Single mutations in an antibody Fv modelled against a bacterial DUF4160 protein

The starting design is an antibody Fv that lies along a helical stretch of its target, a bacterial DUF4160 domain-containing protein, and reaches onto the neighbouring strands. All structures and binding effects described here are computed, and none has been tested by experiment.

Target: MPTVLYISGWRLFFYSNEGSEPIHIHAQKADMECKFWILSEEVDIKEAFSFNLSTSGRKEIRKIIFKNFDLIVDSWNAYFNK

Starting design: VH: EVQLVESGGGLVQPGGSLRLSCAASGFDFGDSYIHWVRQAPGKGLEWVASIRVGIGYKSYADSVKGRFTISADTSKNTAYLQMNSLRAEDTAVYYCARDSLLDDDDGNTYEVIDYWGQGTLVTVSS VL: DIQMTQSPSSLSASVGDRVTITCRASQSIYDYLAWYQQKPGKAPKLLIYSASSLASGVPSRFSGSRSGTDFTLTISSLQPEDFATYYCQQDFRRITFGQGTKVEIK

Computed backbone of the complex, before any changes:
């Protein structure tokens, strides 16, 4: 489970066995867990699922993902395509 | 106390090279997000390059990509901007800047450039 | 790249006036917008982040707002120390600044 970024208690990561799925990011902080599809051409995200994700937690993780959008895309491509 | 101190500016001919340094103190440099932002005389601010130090992730403005290289040395708490193939339009004051993690009014964390150095002048002239 | 179109490029106003500066993003940037004040010979100073949150130590006469891709910095009662150039900055994807608005006190 390679970690892409750890910030503000959030761990953003991939599962090593999910490389055949569309590009996405998993995130967790405390008991909150979530997964977002990365729409790289649109520069947008779509929630795949979440557990215990509060309204403020969702706002926070969405900001972190958008701020680090290019990092996430580049990290996915580097890990799974090479 | 957070401090960023730029150095290495000066006069250089077109086609020349220069390396800027940004000495950092008062924060965890290894977990930082460092930026170079420049300002040509009488003009506005222009982002140049960024590095997320802890993971070494770098990004560049199109105007400098291929000519400039951002880097960091965590053992010296210093970020660098290597500028090659300099042009007259690269003449500017170069600022080193750092993100802070700030909470917005709803308590959500936001990364934003908060700390700036004093700037160092680079003049590219024949 | 995301363009930030800032207006006006300059303005003159009297002490006590309400001043409004606008910035338009070329696409949605949500609330990933900051405002900076820069005085001659000095580095920029953060005023507003996350579109509307006031940075520490910044007087309450400064405020920021968002409507879609339009962002506004308002100075409710202009003071002599507010003579400066103001920049908006997005960091939704990479970093782009507006071209600046020079505010002159008359």
């Amino acid at each position: 489970m390679p970690t892409v970024l750890y910030i503000s208690g959030w761990r953003l990561f991939f599962y090593s066995n999910e490389g055949s799925e569309p590009i996405h990011i998993h995130a967790q902080k405390a008991d909150m867990e979530c997964k977002f599809w990365i729409l790289s051409e649109e520069v947008d995200i779509k929630e795949a699922f979440s557990f215990n994700l509060s309204t403020s937690g969702r706002k926070e993780i969405r900001k972190i993902i958008f701020k680090n959008f290019d990092l996430i895309v580049d990290s996915w491509n580097a890990y799974f395509n090479k | 106390e957070v401090q960023l101190v730029e150095s290495g500016g000066g006069l250089v001919q077109p086609g020349g090279s220069l390396r800027l340094s940004c000495a950092a103190s008062g924060f965890d440099f290894g977990d930082s997000y460092i930026h170079w932002v420049r300002q040509a005389p009488g003009k506005g601010l222009e982002w140049v390059a960024s590095i997320r130090v802890g993971i070494g992730y770098k990004s560049y403005a199109d105007s400098v990509k291929g000519r400039f290289t951002i880097s960091a040395d965590t053992s010296k708490n210093t970020a660098y901007l290597q500028m090659n193939s300099l042009r007259a339009e690269d003449t500017a004051v170069y600022y080193c800047a750092r993100d802070s993690l700030l909470d917005d009014d709803d308590g959500n964390t936001y990364e934003v450039i908060d700390y700036w150095g004093q700037g160092t002048l680079v003049t590219v002239s024949s | 790249d995301i363009q930030m179109t800032q207006s006006p490029s300059s303005l003159s106003a009297s002490v006590g006036d309400r001043v409004t500066i606008t910035c338009r993003a070329s696409q949605s940037i949500y609330d990933y917008l900051a405002w900076y004040q820069q005085k001659p010979g000095k580095a920029p100073k953060l005023l507003i982040y996350s579109a509307s949150s006031l940075a520490s130590g910044v007087p309450s006469r400064f405020s920021g707002s968002r409507s879609g891709t339009d962002f506004t910095l308002t100075i409710s009662s202009l003071q002599p120390e507010d003579f400066a150039t103001y920049y908006c900055q997005q960091d939704f994807r990479r970093i782009t600044f507006g071209q600046g608005t020079k505010v002159e006190i008359k």

Numbering is sequential along each chain. CDR-H3 and the light chain surround target Lys63, Phe66 and Lys67, with heavy Asp99 and light Asp91 pairing with Lys67. CDR-H2 meets target Leu5, Asn68, Leu71 and Asp74. Each candidate is compared with the template, the best design up to that point.

1. Light Y30L leaves the modelled interaction about the same. Leucine rests against target Phe66 as the tyrosine does, so this CDR-L1 contact does not seem to need an aromatic ring. The starting design remains the template.

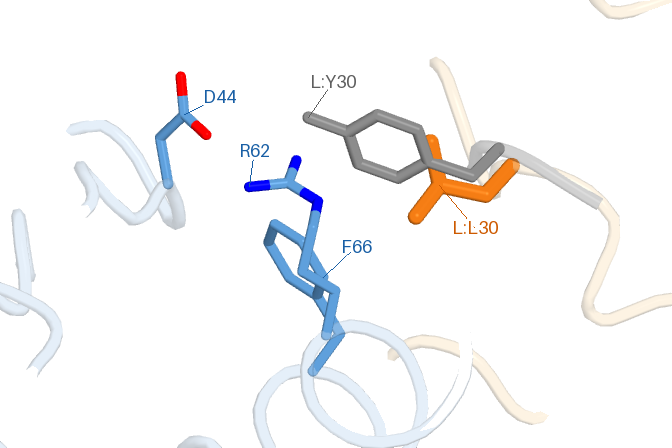
Light Y30L near target Asp44, Arg62 and Phe66, with the old side chain in gray, the new one in orange and the target in blue. Throughout, dashed lines are the polar contacts of just the one model drawn; the discussion ignores those that don't recur across predictions.

2. With light Y30R, the modelled interaction is again essentially unchanged. Arginine keeps the Phe66 contact and adds a salt bridge to target Asp44. Losses elsewhere, including a hydrogen bond from heavy Tyr57 to the target backbone, may offset that gain. The mutation is not kept.

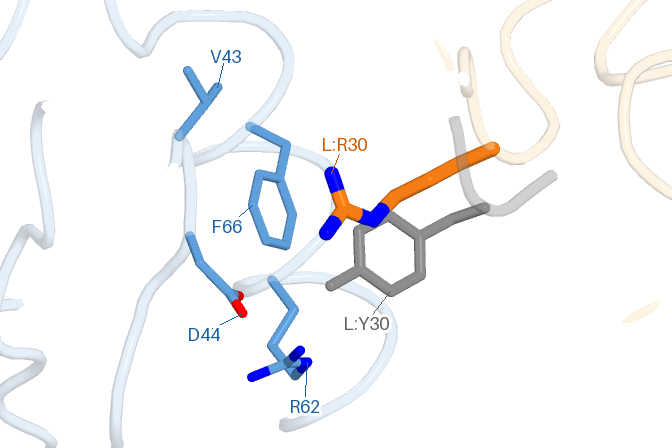
Light Y30R with target Val43, Asp44, Arg62 and Phe66.

3. Light Y30D makes the modelled interaction stronger and becomes the template. Aspartate gives up the Phe66 contact and forms no steady replacement, so the contacts do not explain the gain. A negative charge may suit the nearby basic target residues, such as Arg62.

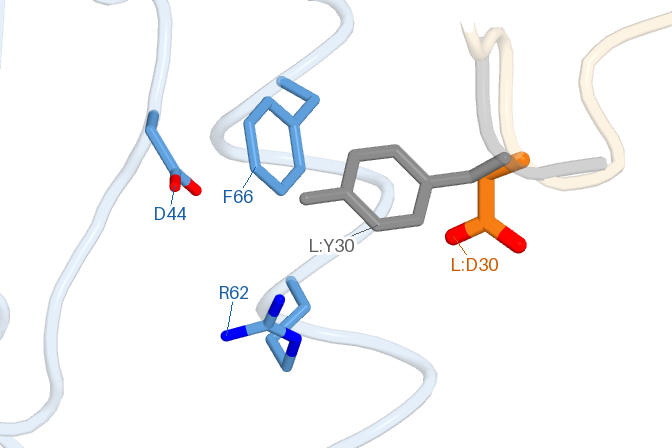
Light Y30D with target Asp44, Arg62 and Phe66.

4. The modelled interaction becomes much weaker with heavy Y57I, which is discarded. In the template, this CDR-H2 tyrosine lies against target Leu71 and Asp74 and hydrogen-bonds to the latter. The candidate cannot be placed reliably on the target, plausibly because isoleucine has neither the ring's reach nor its hydroxyl.

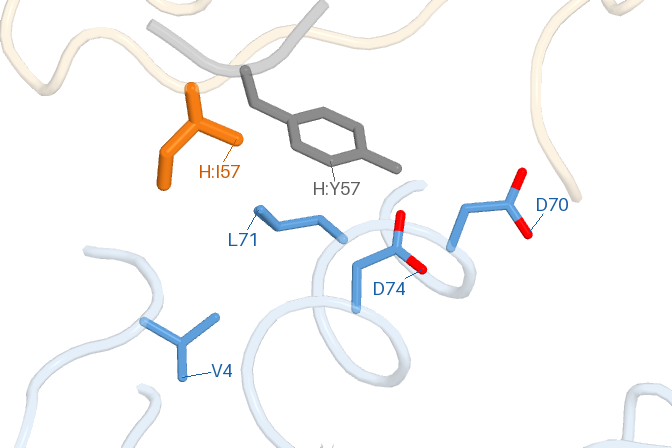
Heavy Y57I with target Val4, Asp70, Leu71 and Asp74.

5. Heavy D106E makes no appreciable difference to the modelled interaction. Both acids form a salt bridge from CDR-H3 to target Lys59, whose flexible side chain presumably accommodates the extra methylene. The template keeps Asp106.

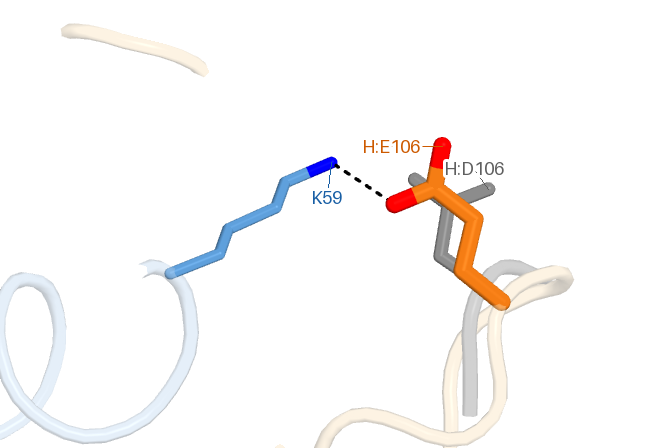
Heavy D106E beside target Lys59.

6. Light S50G weakens the modelled interaction and is dropped. Glycine cannot make the serine's hydrogen bond from CDR-L2 to target Lys63. Light Asp31 now pairs with that lysine, while heavy Asp104, Asp106 and Asn108 lose their polar links to target Lys63, Lys59 and Ser56, respectively. The cost may therefore come partly from a disturbed CDR-H3.

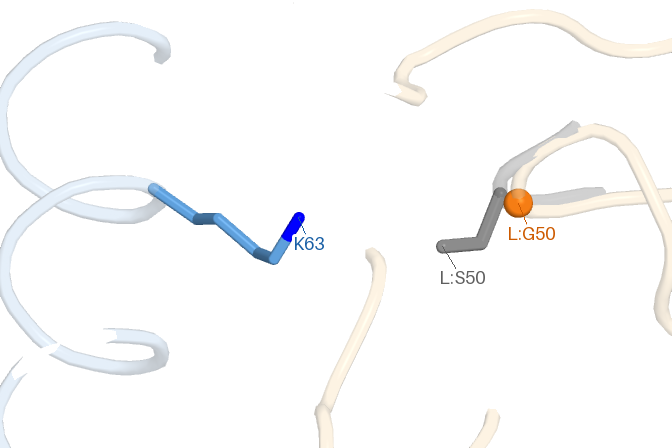
Light S50G beside target Lys63.

7. Heavy N108F gives a weaker modelled interaction. The CDR-H3 asparagine hydrogen-bonds to target Ser56 and touches Glu60, whereas phenylalanine only leans on Ser56 and Lys59. Heavy Asp106 also loses its salt bridge, and heavy Thr109 a hydrogen bond to target Glu60. A bulky nonpolar ring seems ill suited to this polar patch, and Asn108 stays.

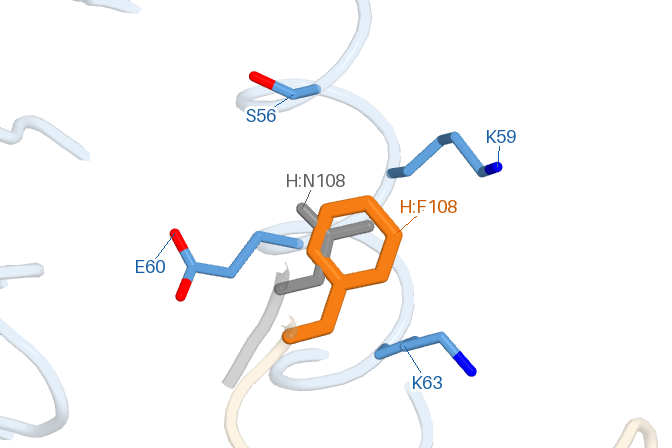
Heavy N108F with target Ser56, Lys59, Glu60 and Lys63.

8. Heavy N108D also weakens the modelled interaction and is set aside. Aspartate preserves the Ser56 hydrogen bond and gains a salt bridge to target Lys59 but, like phenylalanine, loses contact with Glu60. Repulsion from that glutamate could outweigh the new pairing.

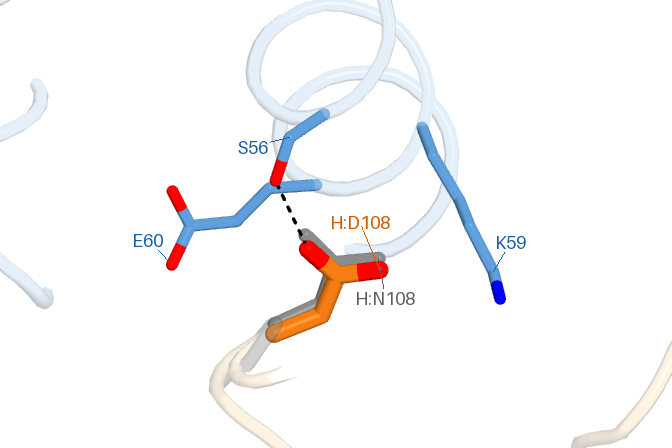
Heavy N108D with target Ser56, Lys59 and Glu60.

9. With heavy E111W, the modelled interaction gets far weaker. The template's CDR-H3 glutamate sits against target Ile7 and Lys67 and has a backbone hydrogen bond to that lysine. The candidate yields no dependable complex, perhaps because a large, uncharged indole fits poorly here. Glu111 is retained.

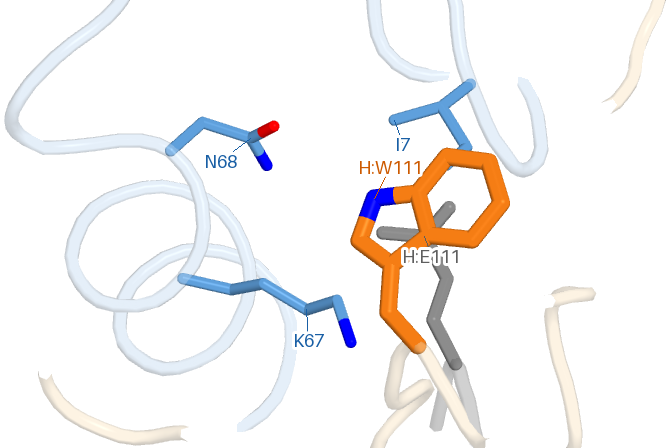
Heavy E111W, laid onto the template's pose, with target Ile7, Lys67 and Asn68.

10. The modelled interaction holds roughly steady with heavy L101P. Proline gives up the leucine's contact with target Ile7, and elsewhere in CDR-H3, Asp104, Thr109 and Glu111 each lose a polar link. The contacts do not show why this costs so little. The template is unchanged.

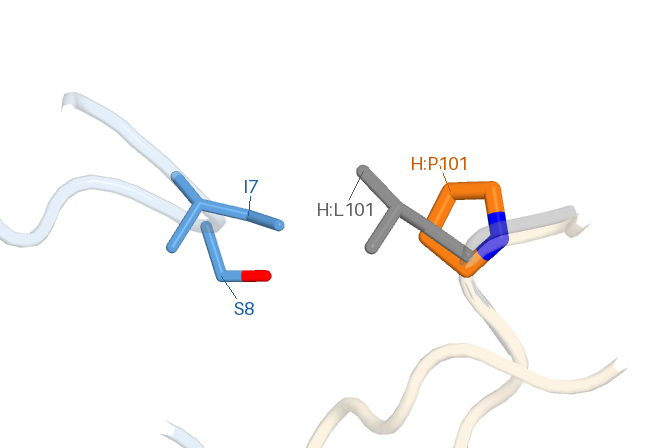
Heavy L101P with target Ile7 and Ser8.

11. Heavy R52M sharply weakens the modelled interaction and is not adopted. The CDR-H2 arginine spans strand and helix, lying against target Leu5 and hydrogen-bonding to Asn68. With methionine, the Fv's placement is uncertain, suggesting that a long nonpolar chain cannot stand in for the charged, hydrogen-donating guanidinium.

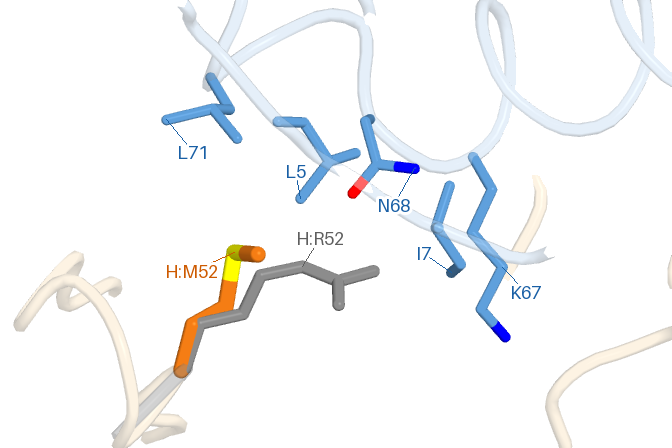
Heavy R52M with target Leu5, Ile7, Lys67, Asn68 and Leu71.

12. Heavy E111T leaves the modelled interaction much weaker, and Glu111 again stays. No reliable arrangement emerges to replace the glutamate's contacts with target Ile7 and Lys67. Since small and large neutral residues both fare badly, the position probably depends on glutamate's shape, its charge near Lys67, or both.

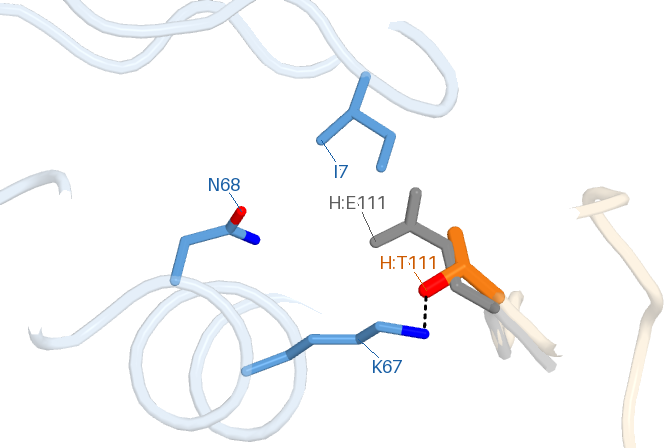
Heavy E111T with target Ile7, Lys67 and Asn68.

13. The modelled interaction gets stronger with heavy Y33F, which joins light Y30D in the template. Both rings at this CDR-H1 position lie against target Lys67, so the contacts offer no explanation. One possibility is that the tyrosine's hydroxyl is partly buried without a good partner.

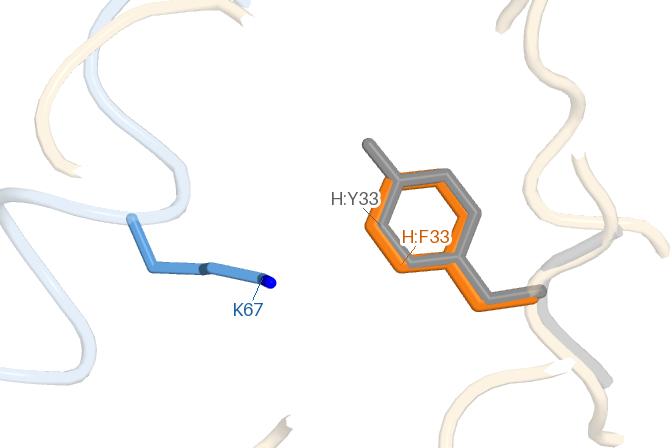
Heavy Y33F beside target Lys67.

14. Light R93Y strengthens the modelled interaction and is carried forward. The CDR-L3 arginine touches target Val43 and forms a salt bridge with Asp70. Tyrosine keeps Val43, extends across Phe69 and Asp70, and hydrogen-bonds to the aspartate, while light Arg94 takes over the salt bridge. The gain plausibly reflects broader packing with the charge pairing preserved.

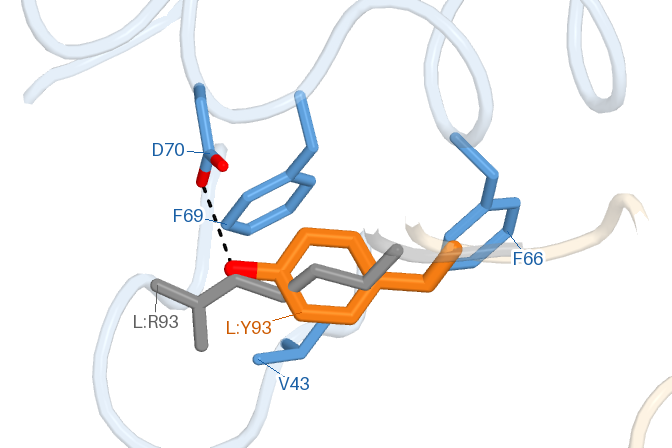
Light R93Y with target Val43, Phe66, Phe69 and Asp70.

15. Light Y93F leaves the modelled interaction largely as it is. Phenylalanine covers the same target Val43, Phe69 and Asp70 without the hydrogen bond, suggesting that the ring matters more than the hydroxyl. The template keeps Tyr93.

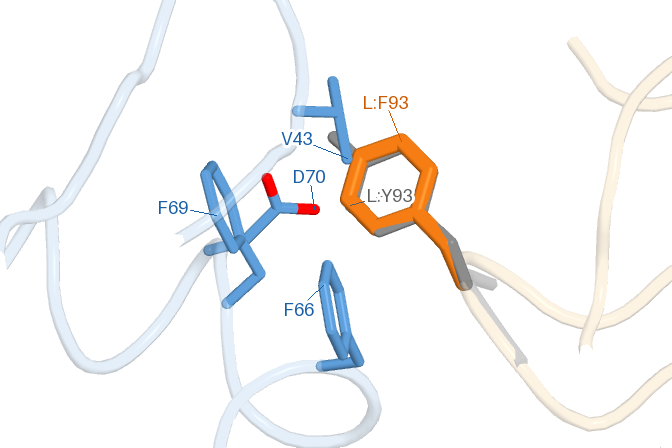
Light Y93F with target Val43, Phe66, Phe69 and Asp70.

The best design combines heavy Y33F with light Y30D+R93Y. Its modelled interaction is much stronger than that of the starting design, and its interface is predicted with confidence.

Final design: VH: EVQLVESGGGLVQPGGSLRLSCAASGFDFGDSFIHWVRQAPGKGLEWVASIRVGIGYKSYADSVKGRFTISADTSKNTAYLQMNSLRAEDTAVYYCARDSLLDDDDGNTYEVIDYWGQGTLVTVSS VL: DIQMTQSPSSLSASVGDRVTITCRASQSIDDYLAWYQQKPGKAPKLLIYSASSLASGVPSRFSGSRSGTDFTLTISSLQPEDFATYYCQQDFYRITFGQGTKVEIK

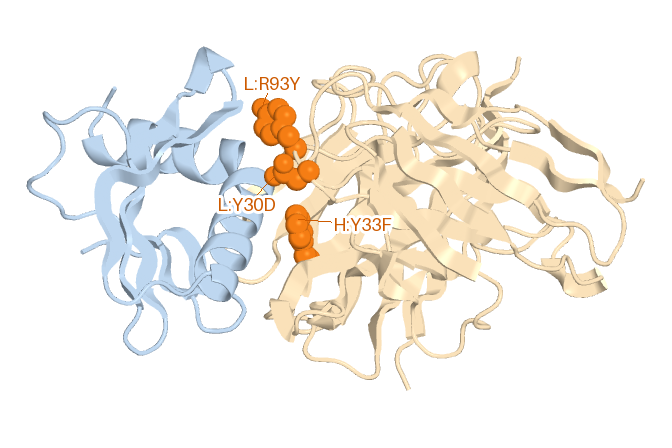
The final complex, with the target in pale blue, the Fv in pale orange and the side chains that differ from the start as orange spheres.

The predictions favor a binder that meets the target's Lys59, Lys63 and Lys67 with acidic residues, as light Asp31, light Asp91 and heavy Asp99 do in the final design. The most sensitive positions tested are all heavy: Arg52 at target Leu5 and Asn68, Tyr57 at Leu71 and Asp74, and Glu111 at Ile7 and Lys67. Also favored are phenylalanine at heavy 33, aspartate at light 30, and an aromatic ring at light 93 over target Val43 and Phe69, with a neighbouring arginine for Asp70.

The models argue against aliphatic replacements at heavy 52 and 57, neutral ones at heavy 111, and glycine for light Ser50. Beside target Glu60, heavy 108 does better as a neutral amide than as an acid or a bulky ring. An added salt bridge alone, as at light 30 or heavy 108, does not ensure stronger predicted binding.